# Editing an antibody Fv against a UTRA domain-containing protein

Target, a UTRA domain-containing protein from Selenomonadaceae: KKFEIVHPSPEVAEKLKMSTEDFVYDIIRIRYLDGKPENVEYTQMPIEVIPGIKQEVLMNSIYNHIENTLKLQIQSAHRTVSADMPTEEEKEFLQIEGVLPVLQVAQVAFLSDGRPFEYSKSRHRADTSVFRAVSIH

Starting Fv (H: heavy, L: light, each numbered sequentially; unprefixed residues are the target's): VH: EVKLEESGGGLVQPGGSMKLSCVASGFTYKNYEINWVRQSPEKGLEWVAEILITPNVDVTYYAESVKGRFTISSDKSKRSVYLQMNNLRAEDTGIYFCSLGHILLQYWGQGTLVTVSS VL: QAVVTQESALTTSPGETVTLTCRSSTGAITTNNLLNWVQEKPDHLFTGLIGGTNYRVPGVPARFSGSLIGDKAALTITGAQTDDEAIYFCALLYGNSWVFGGGTKLTVL

Here is the predicted structure of the unmutated complex.
Amino acid sequence: KKFEIVHPSPEVAEKLKMSTEDFVYDIIRIRYLDGKPENVEYTQMPIEVIPGIKQEVLMNSIYNHIENTLKLQIQSAHRTVSADMPTEEEKEFLQIEGVLPVLQVAQVAFLSDGRPFEYSKSRHRADTSVFRAVSIH
Amino acid sequence: EVKLEESGGGLVQPGGSMKLSCVASGFTYKNYEINWVRQSPEKGLEWVAEILITPNVDVTYYAESVKGRFTISSDKSKRSVYLQMNNLRAEDTGIYFCSLGHILLQYWGQGTLVTVSS
Amino acid sequence: QAVVTQESALTTSPGETVTLTCRSSTGAITTNNLLNWVQEKPDHLFTGLIGGTNYRVPGVPARFSGSLIGDKAALTITGAQTDDEAIYFCALLYGNSWVFGGGTKLTVL
Repeated sequence: KKFEIVHPSPEVAEKLKMSTEDFVYDIIRIRYLDGKPENVEYTQMPIEVIPGIKQEVLMNSIYNHIENTLKLQIQSAHRTVSADMPTEEEKEFLQIEGVLPVLQVAQVAFLSDGRPFEYSKSRHRADTSVFRAVSIH
Repeated sequence: EVKLEESGGGLVQPGGSMKLSCVASGFTYKNYEINWVRQSPEKGLEWVAEILITPNVDVTYYAESVKGRFTISSDKSKRSVYLQMNNLRAEDTGIYFCSLGHILLQYWGQGTLVTVSS
Repeated sequence: QAVVTQESALTTSPGETVTLTCRSSTGAITTNNLLNWVQEKPDHLFTGLIGGTNYRVPGVPARFSGSLIGDKAALTITGAQTDDEAIYFCALLYGNSWVFGGGTKLTVL
């Protein structure tokens, strides 16, 4: 839906431990399940950490580019799950006609060397999405 | 100040070989792209090859017209990129530029002339 | 095979605003396209100006700006100077390949 090269907002710069004078890819994708929109994903990635993202990479797999082309190791992700109401734009993206909340999963992902490489927010239709976690102790 | 300097051009016969060099300095990027672009009166600007240089790996791409004949490589210790050109043809004649892209085609050298006489 | 089309020549005067355009044979140019504007001055002196839609390369004067107009990308020079007389190339990325337009020769009289 969107792919641009921009300066990060102060919030994005803080999450990605970068300067607002540096650059990120700014990516918006709509994900479909069984032909119906399920979530919209807002992704920002520092160019200096993950170089070489071009149109071809976006259509195939960004994580494959990171791991197999750039030979980087993805180690961890820090997630925050919350509820929210959709924006007017998100009602259009997700085809929401009535009152339906969204499930937000915000994530900062890290490489094995500790550098953050991705700040994303995925906003899911609440009527089709379930968050599950298993705790092992 | 970012500086790029190409070298190694000259006169070569069809079927011959030539190696171009690009020395890039004046920047601190750990990840960067070097593109070779050539200019001729007949074709204008034509992209030739790219190398994406990272601390872990180099990734290369080639224009269809040069695949199998040209090889791009780097020597990170010398901040140098090389374009090995084999089986040269008259249509390879032109001024060859290297361009440094941290983002896109930002900085350019002054070019080196390659003449393939038939 | 993708073709990038530009005006062959444009003439302007010092102080005027001039707009150069770039068109793709494969469809509309959008914010999803990687685009580069490059200036060539005499003796093959190339300088990157604008990346993407409107990222200005550091050191490039503010009078240069990029935009999208309809299906085309545009480079606008606001308050043209005699030193802006040059050839301006548009480059679009298709897959992993850059494709250049034929260049627009800008004359400033």

Every structure and outcome here is a computed prediction, unconfirmed by experiment.

## Mutant 1

Q: H:Asn31 hydrogen-bonds to the Glu48 backbone and rests on Pro51, H:Glu50 salt-bridges Lys54, and L:Thr31 grazes Phe3 and Glu4. Does H:N31L + H:E50G + L:T31S weaken predicted binding?

A: Yes, the prediction is far weaker, so the starting design remains the incumbent. No reliable pose emerges; losing the salt bridge is one plausible cause.

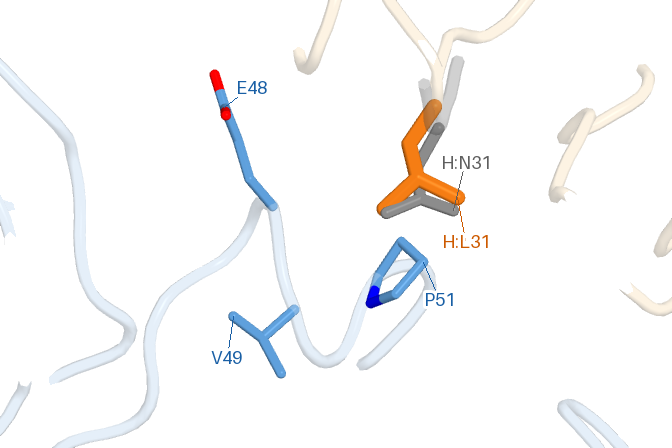
H:N31L near Glu48, Val49 and Pro51, with the old side chain gray, the new orange and target residues blue. Only one of the repeated predictions is pictured each time, with dashes for its possible hydrogen bonds; the description keeps to bonds found in a majority of the models.

## Mutant 2

Q: H:Glu33 brushes Gly52 and Lys54, H:Leu52 lies against Pro51, and L:Asn32 skims Lys1, Lys2, Phe3 and Gln55. Would H:E33Y + H:L52E + L:N32S be expected to bind more weakly or strongly?

A: Far more weakly, in prediction, with no dependable placement. A charge beside nonpolar Pro51 may be to blame.

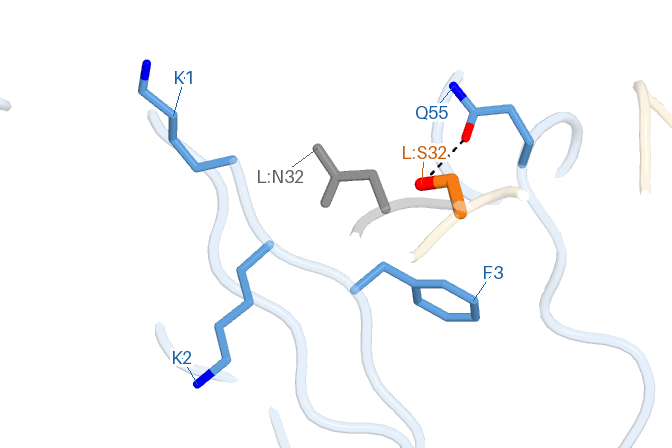
L:N32S with Lys1, Lys2, Phe3 and Gln55.

## Mutant 3

Q: H:Thr54 lightly touches Pro51 and Leu70. With H:T54V, would the modelled complex be more or less stable?

A: Much less stable, as modelled, and its geometry is uncertain. Valine replaces a hydroxyl with a methyl, suggesting that the hydroxyl matters, though these faint contacts do not explain why.

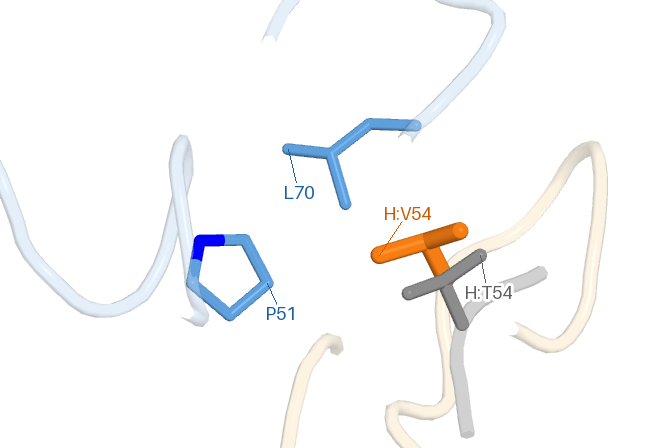
H:T54V with Pro51 and Leu70.

## Mutant 4

Q: L:Thr31 just reaches Phe3 and Glu4. Is the L:T31F mutant a weaker or stronger predicted partner?

A: Weaker, the prediction suggests. Its pose is unresolved; perhaps the ring is too bulky here.

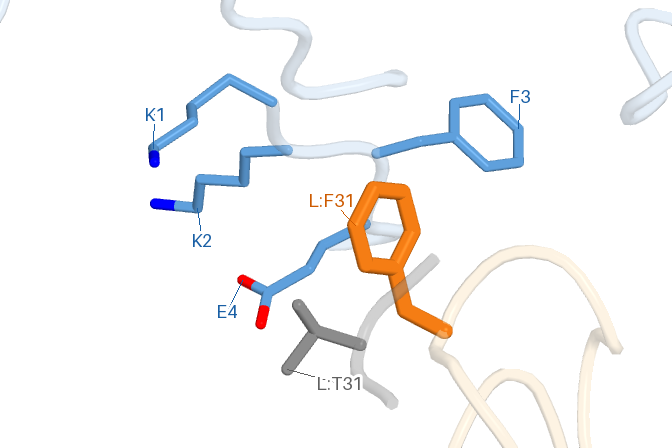
L:T31F laid onto the incumbent's pose, with Lys1, Lys2, Phe3 and Glu4.

## Mutant 5

Q: L:Tyr55 leans on Phe23, while H:Glu33 and L:Asn32 only graze the target. Is H:E33L + L:N32D + L:Y55R likely to strengthen predicted binding?

A: No, binding is expected to weaken. There is no trustworthy pose, but arginine may be a poor substitute for an aromatic ring beside Phe23.

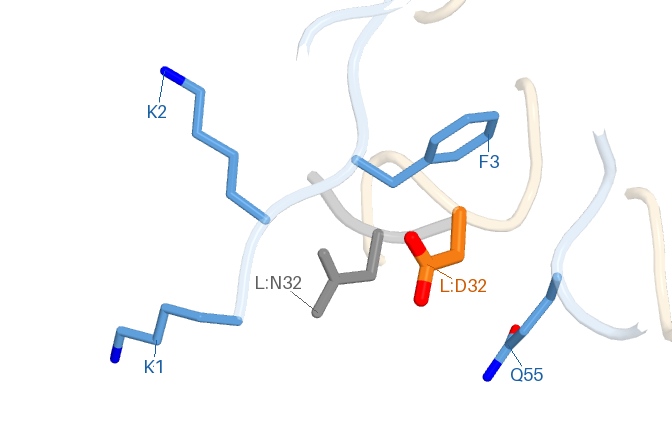
L:N32D with Lys1, Lys2, Phe3 and Gln55.

## Mutant 6

Q: H:Glu33 sits at the fringe of Gly52 and Lys54. After H:E33T, how well is the Fv predicted to bind?

A: About as well as before, by prediction, and the incumbent stays. Threonine makes no lasting contact, so the glutamate probably contributes little.

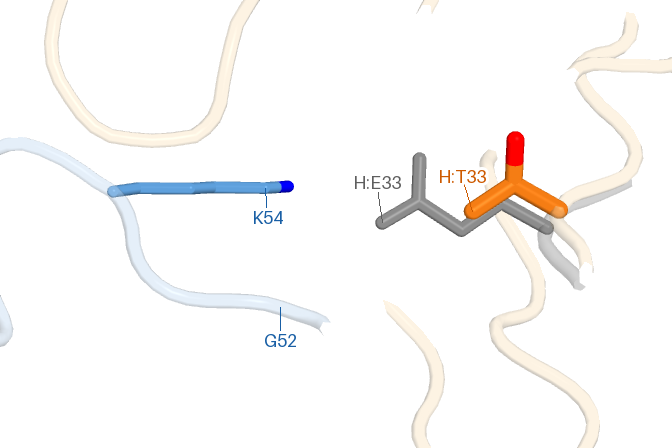
H:E33T with Gly52 and Lys54.

## Mutant 7

Q: H:His102 rests against Glu48 and hydrogen-bonds to it. Does H:H102K make a weaker predicted binder?

A: No, it is predicted to be stronger and becomes the incumbent. H:Lys102 forms a salt bridge with Glu48. Lysine is reliably positive while histidine is mostly neutral, which probably makes it the better match for this carboxylate.

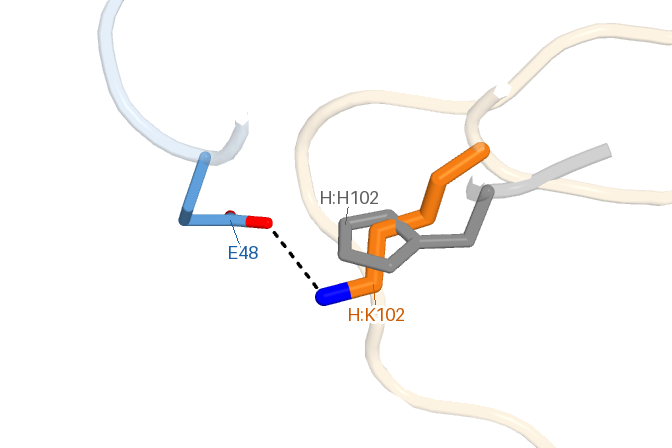
H:H102K with Glu48.

## Mutant 8

Q: H:Asn31 meets Pro51 and the Glu48 backbone; H:Pro55 and L:Val57 have no consistent partners. Would H:N31P + H:P55E + L:V57F be expected to bind more weakly or strongly than the incumbent?

A: More weakly, as computed. H:Pro31 touches Glu48 and Pro51 but cannot donate a hydrogen bond. H:Glu55 salt-bridges Arg115 yet approaches Asp113, and L:Phe57 finds no partner. The lost bond or repulsion between the acids could be responsible.

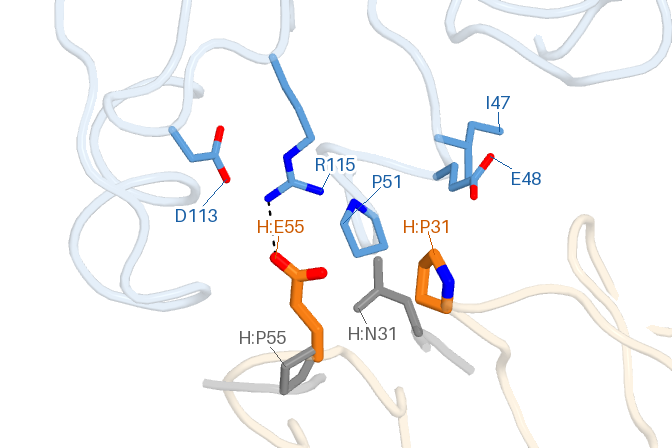
H:N31P + H:P55E with Ile47, Glu48, Pro51, Asp113 and Arg115.

## Mutant 9

Q: In the incumbent, H:Ile103 contacts Ile5 and Ile47, H:Leu105 has no regular partner, and L:Asn32 hydrogen-bonds to the Phe3 backbone. With H:I103V + H:L105E + L:N32S, would the modelled complex be more or less stable?

A: Far more stable, as modelled, and all three edits join the incumbent. H:Val103 nestles against Phe23 and Ile47, L:Ser32 keeps the backbone bond and adds packing against Phe3, and H:Glu105 stays unengaged.

Elsewhere, H:Asn31 gains a hydrogen bond to Glu48, H:Tyr61 meets Lys54 and H:Leu104 meets Ile5, while L:Asn96 loses its bond to Glu56. Smaller side chains may let the loops seat better, but no single edit can be credited.

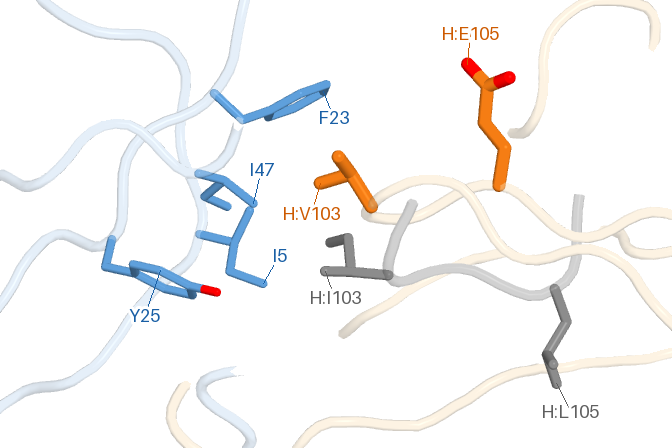
H:I103V + H:L105E with Ile5, Phe23, Tyr25 and Ile47.

## Mutant 10

Q: H:Val59 contacts Thr69, H:Leu104 covers Ile5 and Phe23, and L:Leu34 meets Ile5 and Lys54. Is H:V59E + H:L104E + L:L34N a weaker or stronger predicted partner?

A: Far weaker, the prediction indicates, with no credible pose. Charged and polar replacements probably spoil nonpolar packing, because they are costly to remove from water.

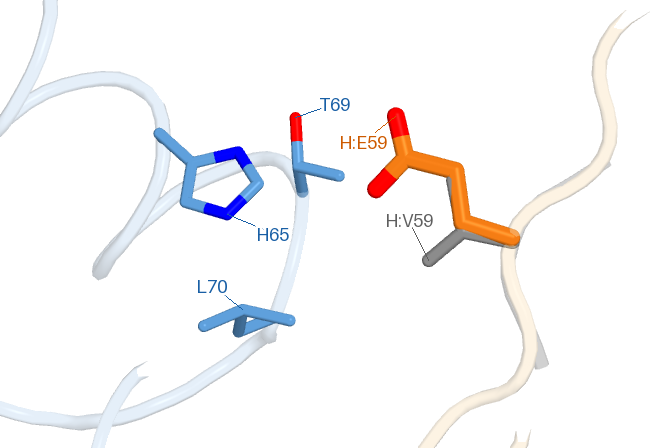
H:V59E laid onto the incumbent's pose, with His65, Thr69 and Leu70.

## Mutant 11

Q: H:Asn31 bonds to Glu48 and touches Pro51, H:Glu33 is now unengaged, and L:Gly95 brushes Lys54 and Gln55. Is H:N31Y + H:E33Y + L:G95T likely to strengthen predicted binding?

A: No, computed binding weakens. H:Tyr31 lies across Ile47, Glu48 and Pro51, H:Tyr33 hydrogen-bonds to the Gly52 backbone, and L:Thr95 grazes Lys54. Losing the Glu48 hydrogen bonds may outweigh these gains. H:Tyr61 and L:Asn96 also lose their packing against Lys54.

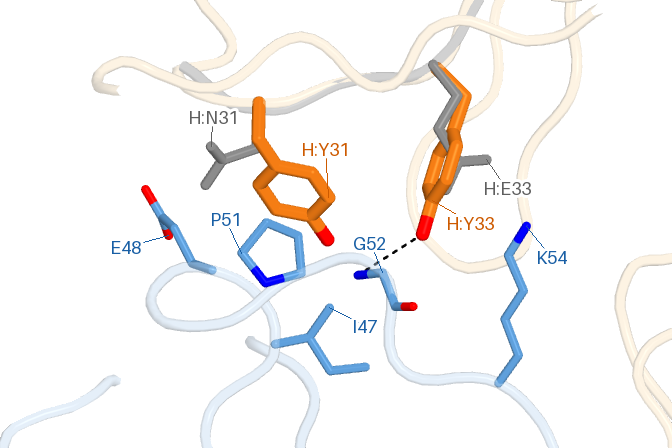
H:N31Y + H:E33Y with Ile47, Glu48, Pro51, Gly52 and Lys54.

## Mutant 12

Q: H:Asn31 holds Glu48 and Pro51, H:Glu33 is free, and L:Leu34 spans Ile5 and Lys54. After H:N31T + H:E33Y + L:L34I, how does predicted binding fare?

A: The prediction is about level, and the incumbent stays. H:Thr31 retains Pro51 and a hydrogen bond to Glu48, H:Tyr33 bonds to the Gly52 backbone, and L:Ile34 keeps only Lys54. H:Asn56 gains the Leu70 backbone and Leu72.

H:Tyr61 and L:Asn96 again leave Lys54, so the surviving Glu48 bond may help distinguish this mutant from mutant 11.

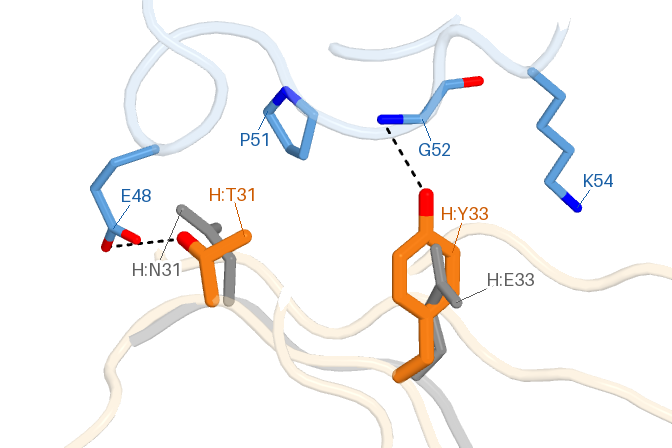
H:N31T + H:E33Y with Glu48, Pro51, Gly52 and Lys54.

## Mutant 13

Q: H:Leu52 rests on Pro51 and L:Leu93 on Lys54, while L:Gly95 skims Lys54 and Gln55. Does H:L52Y + L:L93W + L:G95A weaken predicted binding?

A: Yes, the prediction is weaker. H:Tyr52 keeps Pro51 and bonds to the Gly52 backbone, L:Trp93 keeps Lys54, L:Ala95 disengages, and H:Glu33 gains a salt bridge to Lys54. However, H:Tyr61 and L:Asn96 leave Lys54, and L:Thr31 loses a hydrogen bond to Glu4. The extra bulk may displace neighbours.

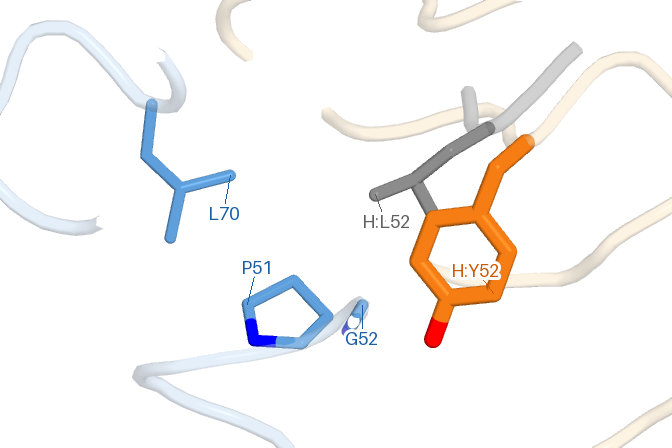
H:L52Y with Pro51, Gly52 and Leu70.

## Mutant 14

Q: H:Val103 contacts Phe23 and Ile47, H:Gln106 lacks a steady partner, and L:Leu34 touches Ile5 and Lys54. Would H:V103I + H:Q106E + L:L34I be expected to bind more weakly or strongly?

A: Far more weakly, as computed. H:Ile103 trades Ile47 for Ile5, L:Ile34 trades Ile5 for Phe3, H:Glu106 remains unengaged, and H:Asn31 loses a bond to Glu48. Together with mutant 9, this hints that valine fits H:103 better, though neither mutant isolates it.

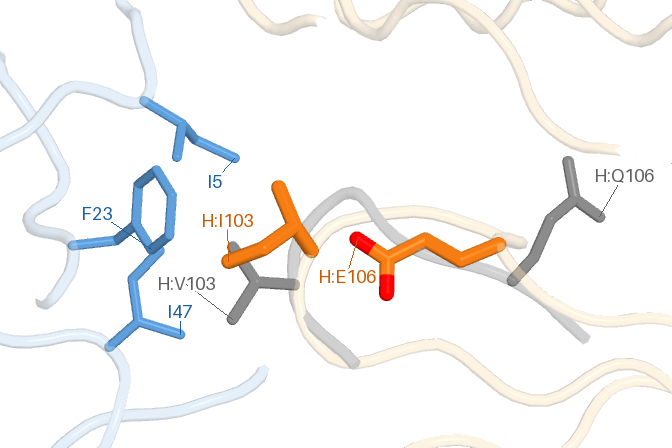
H:V103I + H:Q106E with Ile5, Phe23 and Ile47.

## Mutant 15

Q: H:Asn31 engages Glu48 and Pro51, H:Glu33 is free, and H:Thr54 brushes Pro51 and Leu70. With H:N31V + H:E33D + H:T54D, would the modelled complex be more or less stable?

A: Much less stable, as modelled. H:Val31 keeps only Pro51, H:Asp54 grazes it, and H:Asp33 stays free. H:Asn56 gains a bond to the Leu70 backbone, while L:Asn96 leaves Lys54. Plausible causes are the lost Glu48 bonds and, as in mutant 3, the loss of H:Thr54.

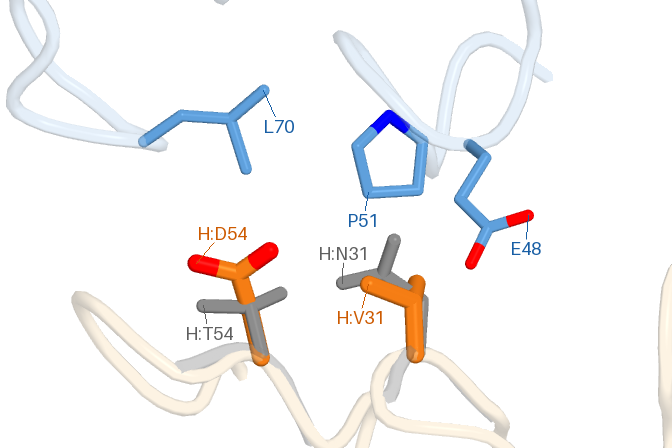
H:N31V + H:T54D with Glu48, Pro51 and Leu70.

## What the target wants

The best design overall is mutant 9, which carries H:H102K + H:I103V + H:L105E + L:N32S and is predicted to bind far better than the start.

Final sequence: VH: EVKLEESGGGLVQPGGSMKLSCVASGFTYKNYEINWVRQSPEKGLEWVAEILITPNVDVTYYAESVKGRFTISSDKSKRSVYLQMNNLRAEDTGIYFCSLGKVLEQYWGQGTLVTVSS VL: QAVVTQESALTTSPGETVTLTCRSSTGAITTSNLLNWVQEKPDHLFTGLIGGTNYRVPGVPARFSGSLIGDKAALTITGAQTDDEAIYFCALLYGNSWVFGGGTKLTVL

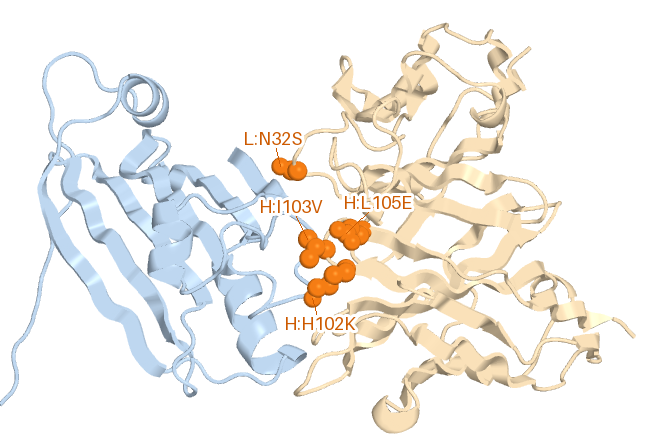
The final complex, with the target pale blue, the binder pale orange and changed side chains as orange spheres.

The predictions favor a positive charge at H:102 facing Glu48, the only gain traced to a single edit, and a small hydrogen-bond donor at H:31. Over Ile5, Phe23 and Ile47 they favor nonpolar packing from H:Val103, H:Leu104, L:Leu34 and the L:Tyr55 ring. Small polar L:Thr31 and L:Ser32 suit Glu4 and the Phe3 backbone.

In the favored design, Lys54 pairs with acidic H:Glu50 and is flanked by H:Tyr61, L:Leu34, L:Leu93 and L:Asn96. Aliphatic H:Leu52 covers Pro51, while H:Val57 and H:Val59 cover Thr69 to Lys71.

The predictions disfavor replacing H:Thr54 or putting a large ring at L:31. Less certainly, because those edits come in groups, they also disfavor charges at the nonpolar contacts, added bulk around Pro51 and Lys54, and giving up hydrogen bonds to Glu48.